A leucine on one of the target's helices sits in the middle of this site, where the starting binder surrounds it with hydrophobic side chains. The target is a NIPSNAP family protein from a Rhodospirillaceae bacterium, and the binder is a 113-residue nanobody. Nothing here is measured; every structure and outcome is a prediction.

Target sequence: MIYEERIYTIQPGKMVEYLKNYEELGLPVQKEVLGRLVGFWHTEVGGLNKVVHIWGYDSLDDRLEKRQILASHPDWPTYLDVALPLIIEQENRVLIPASFSPLK

Starting nanobody: QVQLQESGGGLVQAGGSLRLSCAASGNVDILDLMGWYRQAPGKEREFVAAIRGSGRTFYADSVKGRFTISRDNAKNTVYLQMNSLKPEDTAVYYCASFDDGYWGQGTQVTVSS

Folding the sequences together gives this model.
Amino acid sequence: MIYEERIYTIQPGKMVEYLKNYEELGLPVQKEVLGRLVGFWHTEVGGLNKVVHIWGYDSLDDRLEKRQILASHPDWPTYLDVALPLIIEQENRVLIPASFSPLK
Amino acid sequence: QVQLQESGGGLVQAGGSLRLSCAASGNVDILDLMGWYRQAPGKEREFVAAIRGSGRTFYADSVKGRFTISRDNAKNTVYLQMNSLKPEDTAVYYCASFDDGYWGQGTQVTVSS
């Protein structure tokens, strides 16, 4: 199992709007297509205005296939229309669990 | 493993046009949603435009009708045609991959009145 961490910086003052749009429009599509949401958080202390979400995949090939299905999903552009203007920075990384991790 | 290189910035008078280019190199097969952000001095970074490999486009309201994003998939290059430029468009423009968080180093666009 591999994991992808995605970190987005949201426009100051727009976190509530971003989370509402994601819950209503983005999350249903991602749950259908990706299926393995480990968690979704937003910052309380430290680097403000960030969301952090982690997804699990069987492999890099599994990730590529599922991301292509997500990209072609007919409802995904509706979410992108309202989400892209609120996201001012994004980064990601693919993680390999250590042998002692609770998630392997 | 992906590098993004912007070009085409410069100084232009209000009402003028510029065309920005963003060339991607490295592991480019994974890039689908690419586009542009901009940041003016003392302001927050803002979304400008994005385009998918399929050609579907997305625009910020402030640039609709004036800017056109396009891409050449064979060259792994995304273009931003900026027409009817205003002093408010003055910023550093960053090319970005929305899929995997790759960013260019930015190109300066300055629109004089």
């Amino acid at each position: 199992m591999i994991y992808e961490e995605r970190i987005y910086t949201i426009q100051p003052g727009k976190m509530v709007e971003y989370l509402k749009n994601y819950e209503e429009l983005g999350l249903p599509v991602q749950k259908e297509v990706l299926g393995r949401l480990v968690g979704f958080w937003h910052t309380e202390v430290g680097g403000l205005n960030k969301v952090v979400h982690i997804w699990g995949y069987d492999s890099l090939d599994d990730r590529l296939e599922k991301r292509q299905i997500l990209a072609s999903h007919p409802d995904w552009p509706t979410y992108l229309d309202v989400a892209l203007p609120l996201i001012i920075e994004q980064e990601n990384r693919v993680l390999i669990p250590a042998s002692f991790s609770p998630l392997k | 493993q992906v590098q993004l290189q912007e070009s085409g910035g410069g100084l232009v008078q209000a009402g003028g046009s510029l065309r920005l280019s963003c060339a991607a190199s490295g592991n480019v097969d994974i890039l689908d949603l690419m586009g542009w952000y901009r940041q003016a001095p003392g302001k927050e970074r803002e979304f400008v435009a994005a385009i998918r490999g399929s050609g579907r486009t997305f625009y910020a309201d402030s640039v609709k009708g004036r800017f056109t994003i396009s891409r050449d998939n064979a060259k792994n290059t995304v273009y931003l045609q900026m027409n009817s430029l205003k002093p408010e468009d003055t910023a550093v423009y960053y090319c970005a991959s929305f899929d995997d968080g790759y960013w260019g180093q930015g190109t300066q666009v300055t629109v004089s009145s």

Numbering runs sequentially along each chain, not by an antibody scheme. That leucine is target Leu84, and it meets binder Leu33, Phe47, Phe58 and Phe98. Nearby, the nanobody's framework lies against a target strand at Ile88 to Gln90, while its third binding loop, CDR3, reaches target Arg6 and Arg63. Each step makes substitutions in the working design, the best nanobody so far.

Step 1 is D32F in CDR1, where the aspartate only grazes target Ala71. In this binder, D32F is predicted to boost binding greatly. The new ring lies against target Leu64, Arg67, Gln68 and Ala71, probably burying helix surface that a short, charged side chain leaves uncovered. Phe32 enters the working design.

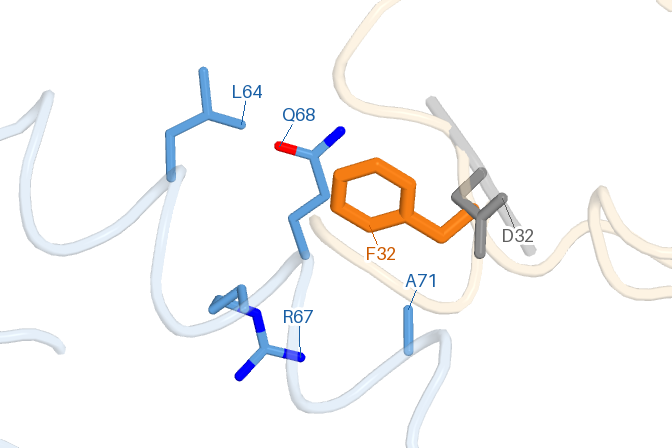
D32F, with the old side chain in gray, the new one in orange, and target Leu64, Arg67, Gln68 and Ala71 in blue. These views use one predicted model apiece and draw its polar contacts as dashes; the text follows the consensus of the predictions, so the two can differ.

Step 2 combines F32N, R56S, D99E and D100S. Binder Phe32 covers that helix patch, Arg56 touches target Pro77 and pairs with Asp81, the Asp99 backbone hydrogen-bonds to target Arg6, and Asp100 engages target Arg63 and Asn92. Here is the call for this set: predicted binding is sharply down. The complex cannot be modelled reliably. Lost packing and salt bridges are plausible causes, but no single substitution can be blamed, and none is kept.

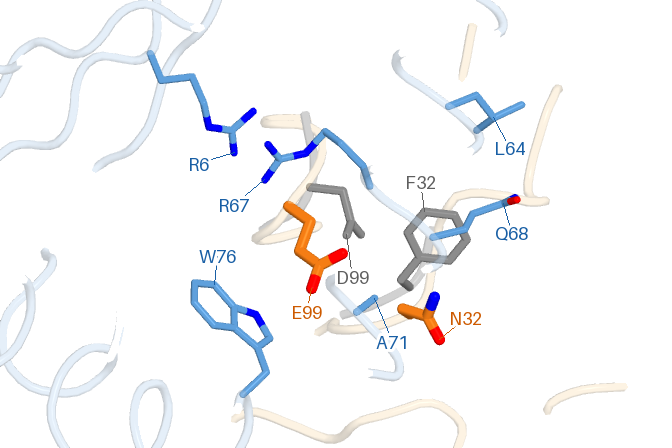
D99E and F32N, with target Arg6, Leu64, Arg67, Gln68, Ala71 and Trp76.

Step 3 evaluates R52K in CDR2, where the arginine hydrogen-bonds to the backbone of target Ala71 and rests on Ser72 and Pro77. The result is a looser predicted binder than the working design. Lysine keeps the hydrogen bond but loses the packing, suggesting that positive charge alone is not what this spot needs. The substitution is dropped.

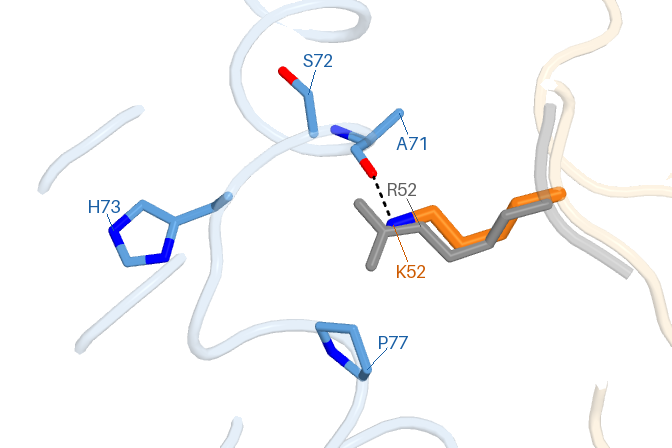
R52K beside target Ala71, Ser72, His73 and Pro77.

Step 4 is D100L. The aspartate forms a salt bridge with target Arg63 and a hydrogen bond with Asn92, while sitting near the like-charged Glu4. In this binder, D100L is expected to reduce binding severely, and no dependable pose emerges. Leucine would remove the repulsion, but losing both polar partners probably costs much more. Asp100 stays.

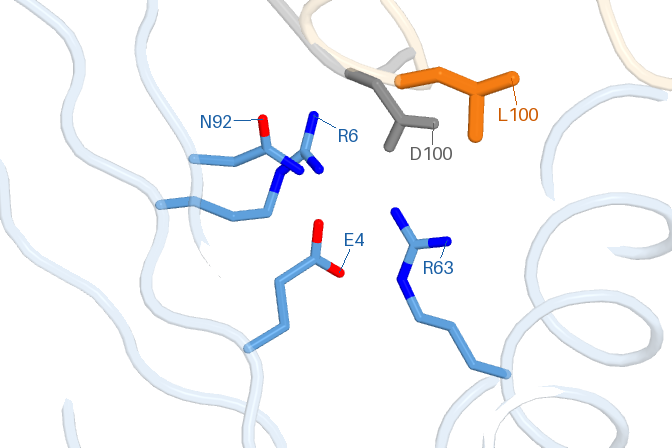
D100L among target Glu4, Arg6, Arg63 and Asn92.

Step 5, F32V, replaces the ring that spans target Leu64, Arg67, Gln68 and Ala71. The call for F32V is that computed binding is far down. Valine reaches only Ala71, and binder Asp100 loses its hydrogen bond to target Asn92. Being hydrophobic is apparently not enough here without the ring's reach and breadth, so Phe32 remains.

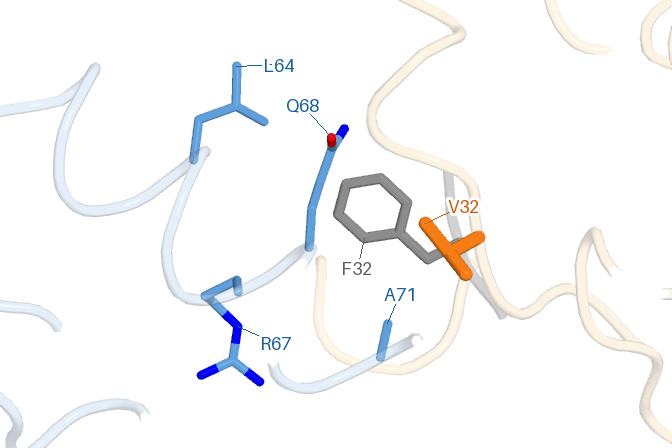
F32V against target Leu64, Arg67, Gln68 and Ala71.

Step 6 tests L33W, at a CDR1 leucine that nestles against target Leu80 and Leu84. The resulting nanobody is predicted to bind much more loosely than the working design and is set aside. There is no trustworthy structure to inspect, but the bulky indole may simply not fit where leucine does.

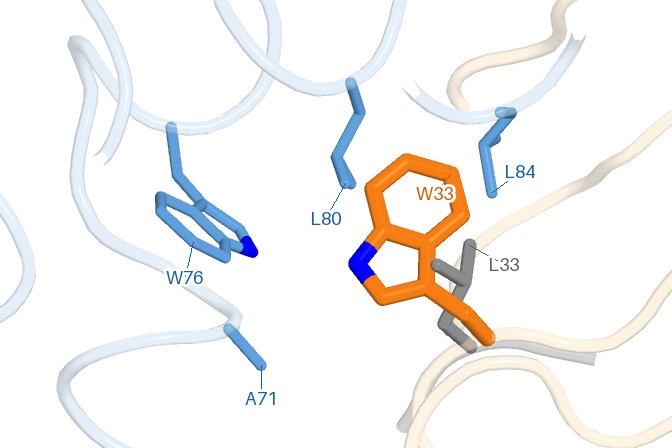
L33W near target Ala71, Trp76, Leu80 and Leu84.

Step 7 is R52L, at the arginine that bonds to the backbone of target Ala71 and leans on Ser72 and Pro77. In this binder, R52L boosts predicted binding. Leucine only brushes target Ala71, Pro77 and Leu80, so the contacts do not explain the gain. One possibility is that it avoids the cost of stripping water from a charge beside a largely nonpolar surface. Leu52 is carried forward.

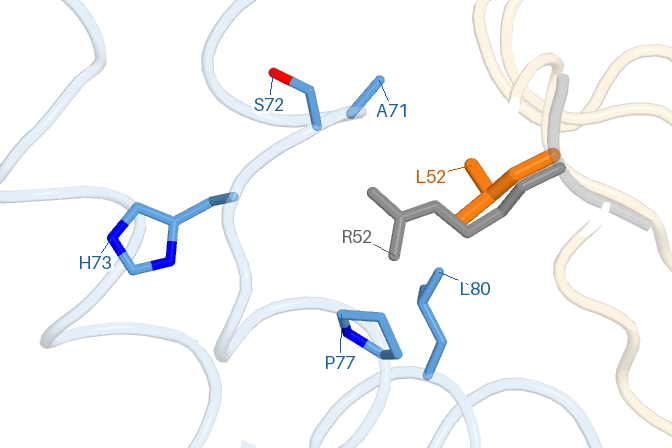
R52L with target Ala71, Ser72, His73, Pro77 and Leu80.

Step 8, L52E, exchanges that leucine, lightly touching target Ala71, Pro77 and Leu80, for an acid. Here the call is that modelled binding is down. Glutamate skims the same residues plus Trp76, and binder Arg56 loses its salt bridge to target Asp81. Arginine, lysine and glutamate all trail leucine, which fits a location that disfavors either charge. Leu52 stays.

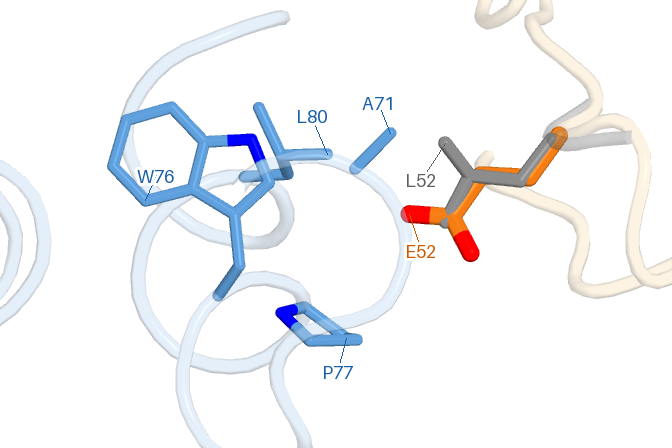
L52E beside target Ala71, Trp76, Pro77 and Leu80.

In step 9 it is I30S that is evaluated, at a CDR1 isoleucine in glancing contact with target Leu64. The variant is predicted to bind about as tightly as the working design. Serine makes the same marginal contact, so this side chain probably contributes little. The substitution is not adopted.

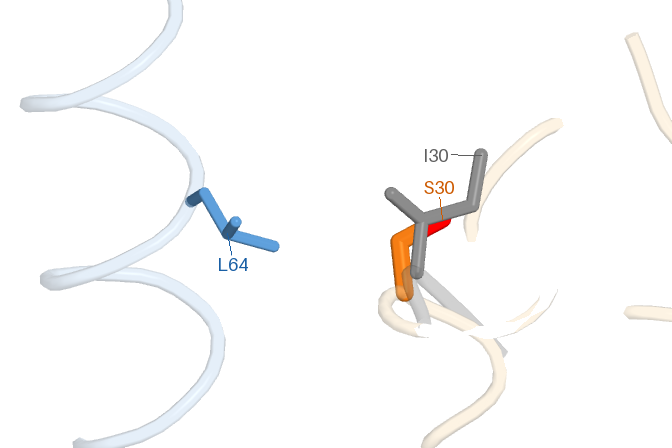
I30S near target Leu64.

Step 10 is F58L in CDR2, where the ring lies across target Pro77, Leu80, Asp81 and Leu84. In this binder, F58L greatly reduces predicted binding. Leucine holds only Leu80 and Asp81, and binder Leu33 also slips off target Leu84. The ring seems to bridge helical turns that the smaller side chain cannot span. Phe58 is retained.

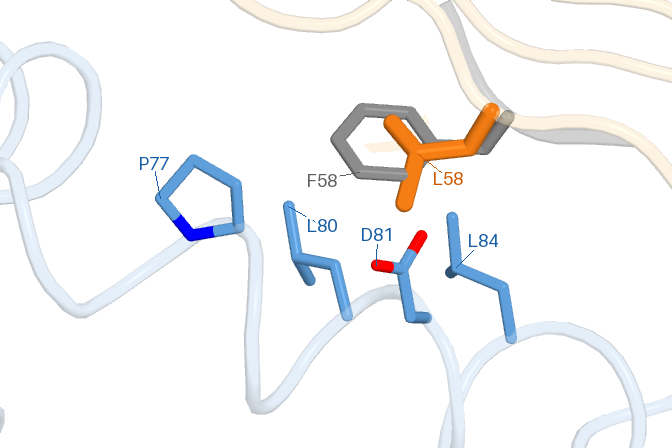
F58L against target Pro77, Leu80, Asp81 and Leu84.

Step 11 brings together V28T, I30G, S54N and F98L. Binder Val28 and Ser54 have no lasting target contact, and Ile30 grazes target Leu64. Binder Phe98 rests on target Leu84 and Gln90 while its backbone hydrogen-bonds to Arg6 and Gln90. Here is the call for the group: predicted binding is up, and all four join the working design.

Leu98 keeps the backbone bonds without the packing, and the other three remain largely clear of the target. Elsewhere, binder Glu44 gains contact with target Ile88, Leu52 with target Ala71, and the Asp99 backbone with target Arg63. In exchange, binder Leu33 leaves target Leu84, and Tyr37 and Asp100 lose their hydrogen bonds to target Ile87 and Asn92. The interface may be settling a little differently, but the credit cannot be assigned to any one substitution.

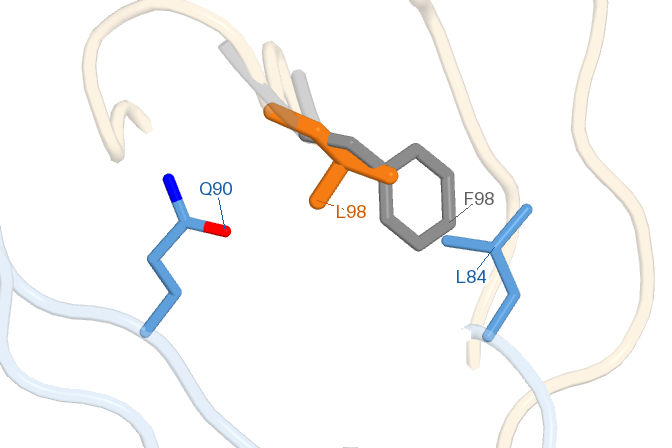
F98L with target Leu84 and Gln90.

Step 12 evaluates R56H, where the arginine sits on target Pro77 and forms a salt bridge with Asp81. The result is expected to be about as tight a binder as the working design. Histidine keeps the Pro77 contact without the salt bridge, which suggests that this ion pair adds little, as is common when water competes for the charges. Arg56 is left in place.

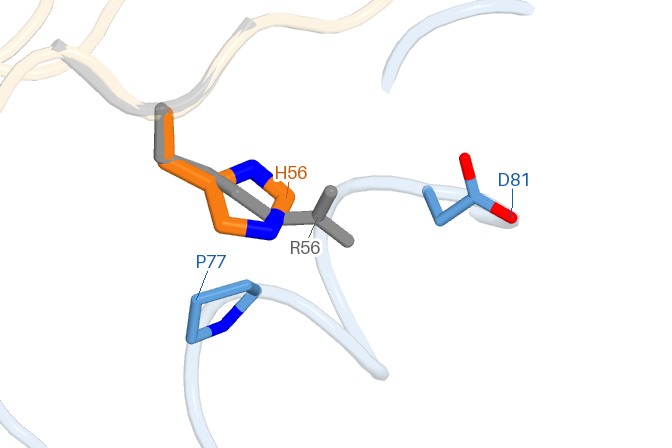
R56H beside target Pro77 and Asp81.

Step 13 is A50R, at a CDR2 alanine just within reach of target Leu84. In this binder, A50R is computed to reduce binding drastically, leaving no convincing bound arrangement. A long, charged side chain probably finds neither room nor a partner beside that leucine. Ala50 stays.

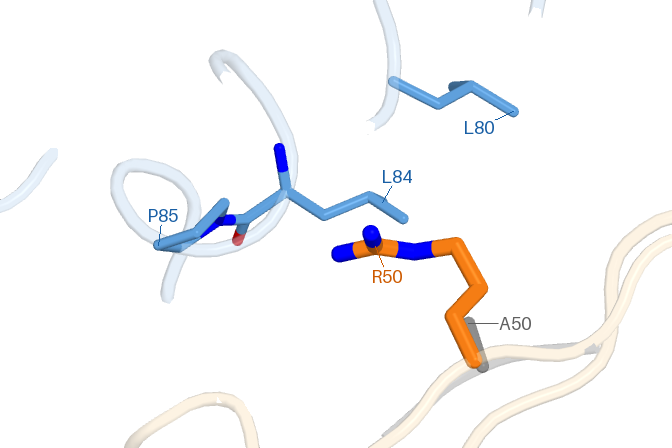
A50R laid onto the earlier design's pose, with target Leu80, Leu84 and Pro85.

Step 14 tries F58L in the updated working design, where the ring still covers target Pro77, Leu80, Asp81 and Leu84. The call is that predicted binding is down. Leucine again loses Pro77 and Leu84. Binder Leu98 picks up target Leu84, but binder Tyr37, Leu52 and Arg56 give up interactions with target Ile88, Leu80 and Asp81, respectively. A loss in both backgrounds strengthens the case for the ring, which is kept.

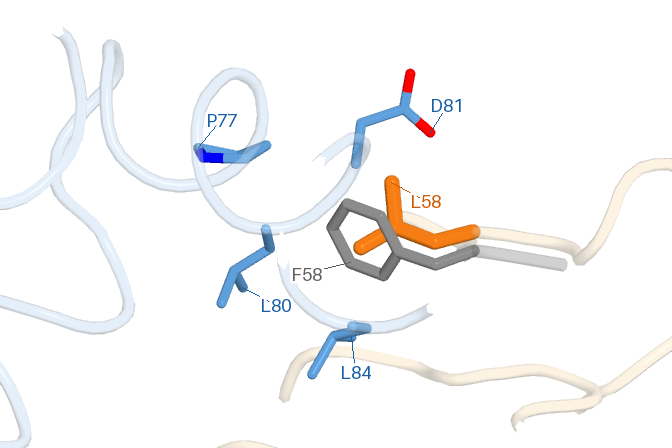
F58L with target Pro77, Leu80, Asp81 and Leu84.

Step 15 examines T28V, restoring the original residue where threonine has no consistent target contact. The nanobody is predicted to bind about as tightly as the working design, which keeps Thr28. Valine makes no stable contact either, and this isolated reversal suggests that V28T is not the source of the gain in step 11.

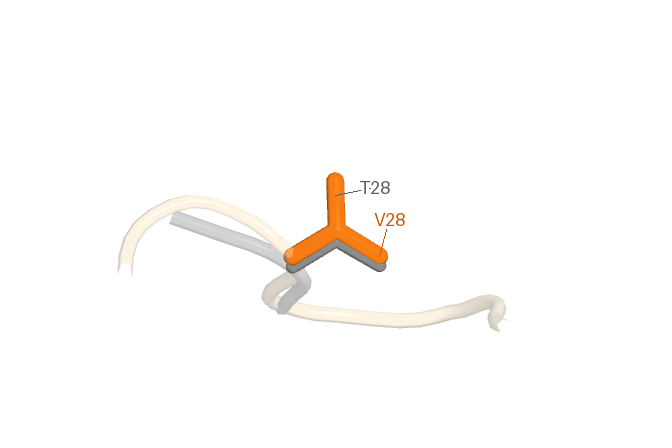
T28V, with no target residue close enough to be drawn.

Step 16 is A50P, at the alanine that lightly touches target Leu84. In this binder, A50P strongly reduces expected binding. Proline and binder Leu98 both settle against Leu84, and binder Asp100 regains target Asn92. However, binder Tyr37 and Glu44 come off target Ile88, and Leu52 comes off target Ala71. Proline is rigid and lacks a backbone amide hydrogen, so it may distort the nanobody locally. Ala50 is retained.

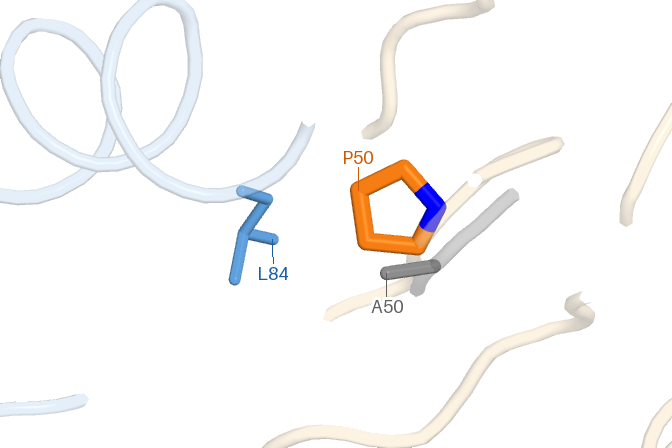
A50P next to target Leu84.

Step 17 combines F32I, L33I, F58D and L98F. Binder Phe32 and Phe58 cover their helical patches, Leu33 touches target Leu80, and the Leu98 backbone bonds to target Arg6 and Gln90. Here is the call: predicted binding is far down, and the set is discarded.

Ile32 reaches only target Gln68 and Ala71, Ile33 shifts to target Ala71, and Asp58 puts a negative charge beside target Asp81. Phe98 packs broadly against target Leu80, Leu84, Ile87 and Gln90, though its backbone bond to Gln90 is gone. Earlier steps make the lost rings at 32 and 58 likely causes, but these substitutions are not tested separately.

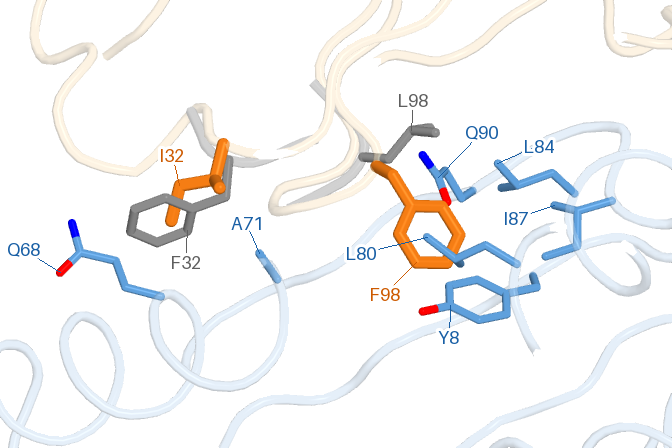
L98F and F32I, with target Tyr8, Gln68, Ala71, Leu80, Leu84, Ile87 and Gln90.

The best design overall is the one from step 11, carrying V28T, I30G, D32F, R52L, S54N and F98L. It is predicted to bind far better than the starting nanobody, and its interface is modelled with confidence.

Final nanobody: QVQLQESGGGLVQAGGSLRLSCAASGNTDGLFLMGWYRQAPGKEREFVAAILGNGRTFYADSVKGRFTISRDNAKNTVYLQMNSLKPEDTAVYYCASLDDGYWGQGTQVTVSS

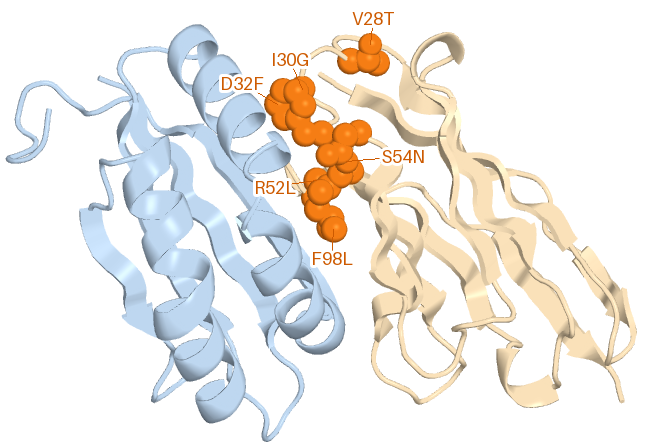
The final complex, with the target in pale blue, the binder in pale orange and side chains that differ from the start as orange spheres.

Against this target, the predictions favor broad aromatic side chains on the helical surface: binder Phe32 over target Leu64, Arg67, Gln68 and Ala71, and binder Phe58 over target Pro77, Leu80, Asp81 and Leu84. Alongside them they favor modest nonpolar residues, with leucine at binder positions 33 and 52 and alanine at 50. On the polar side, they favor binder Asp100 paired with target Arg63, and a CDR3 backbone able to hydrogen-bond to target Arg6 and Gln90. Framework Tyr37, Glu44, Arg45, Phe47 and Trp103 complete the interface between target Leu84 and Gln90, although no step varies them.

Binder positions 28, 30 and 56 appear tolerant of the substitutions tried. The predictions argue against shrinking either ring, putting tryptophan at 33 or arginine or proline at 50, placing a charge at 52, and trading the acid at 100 for a hydrophobic side chain.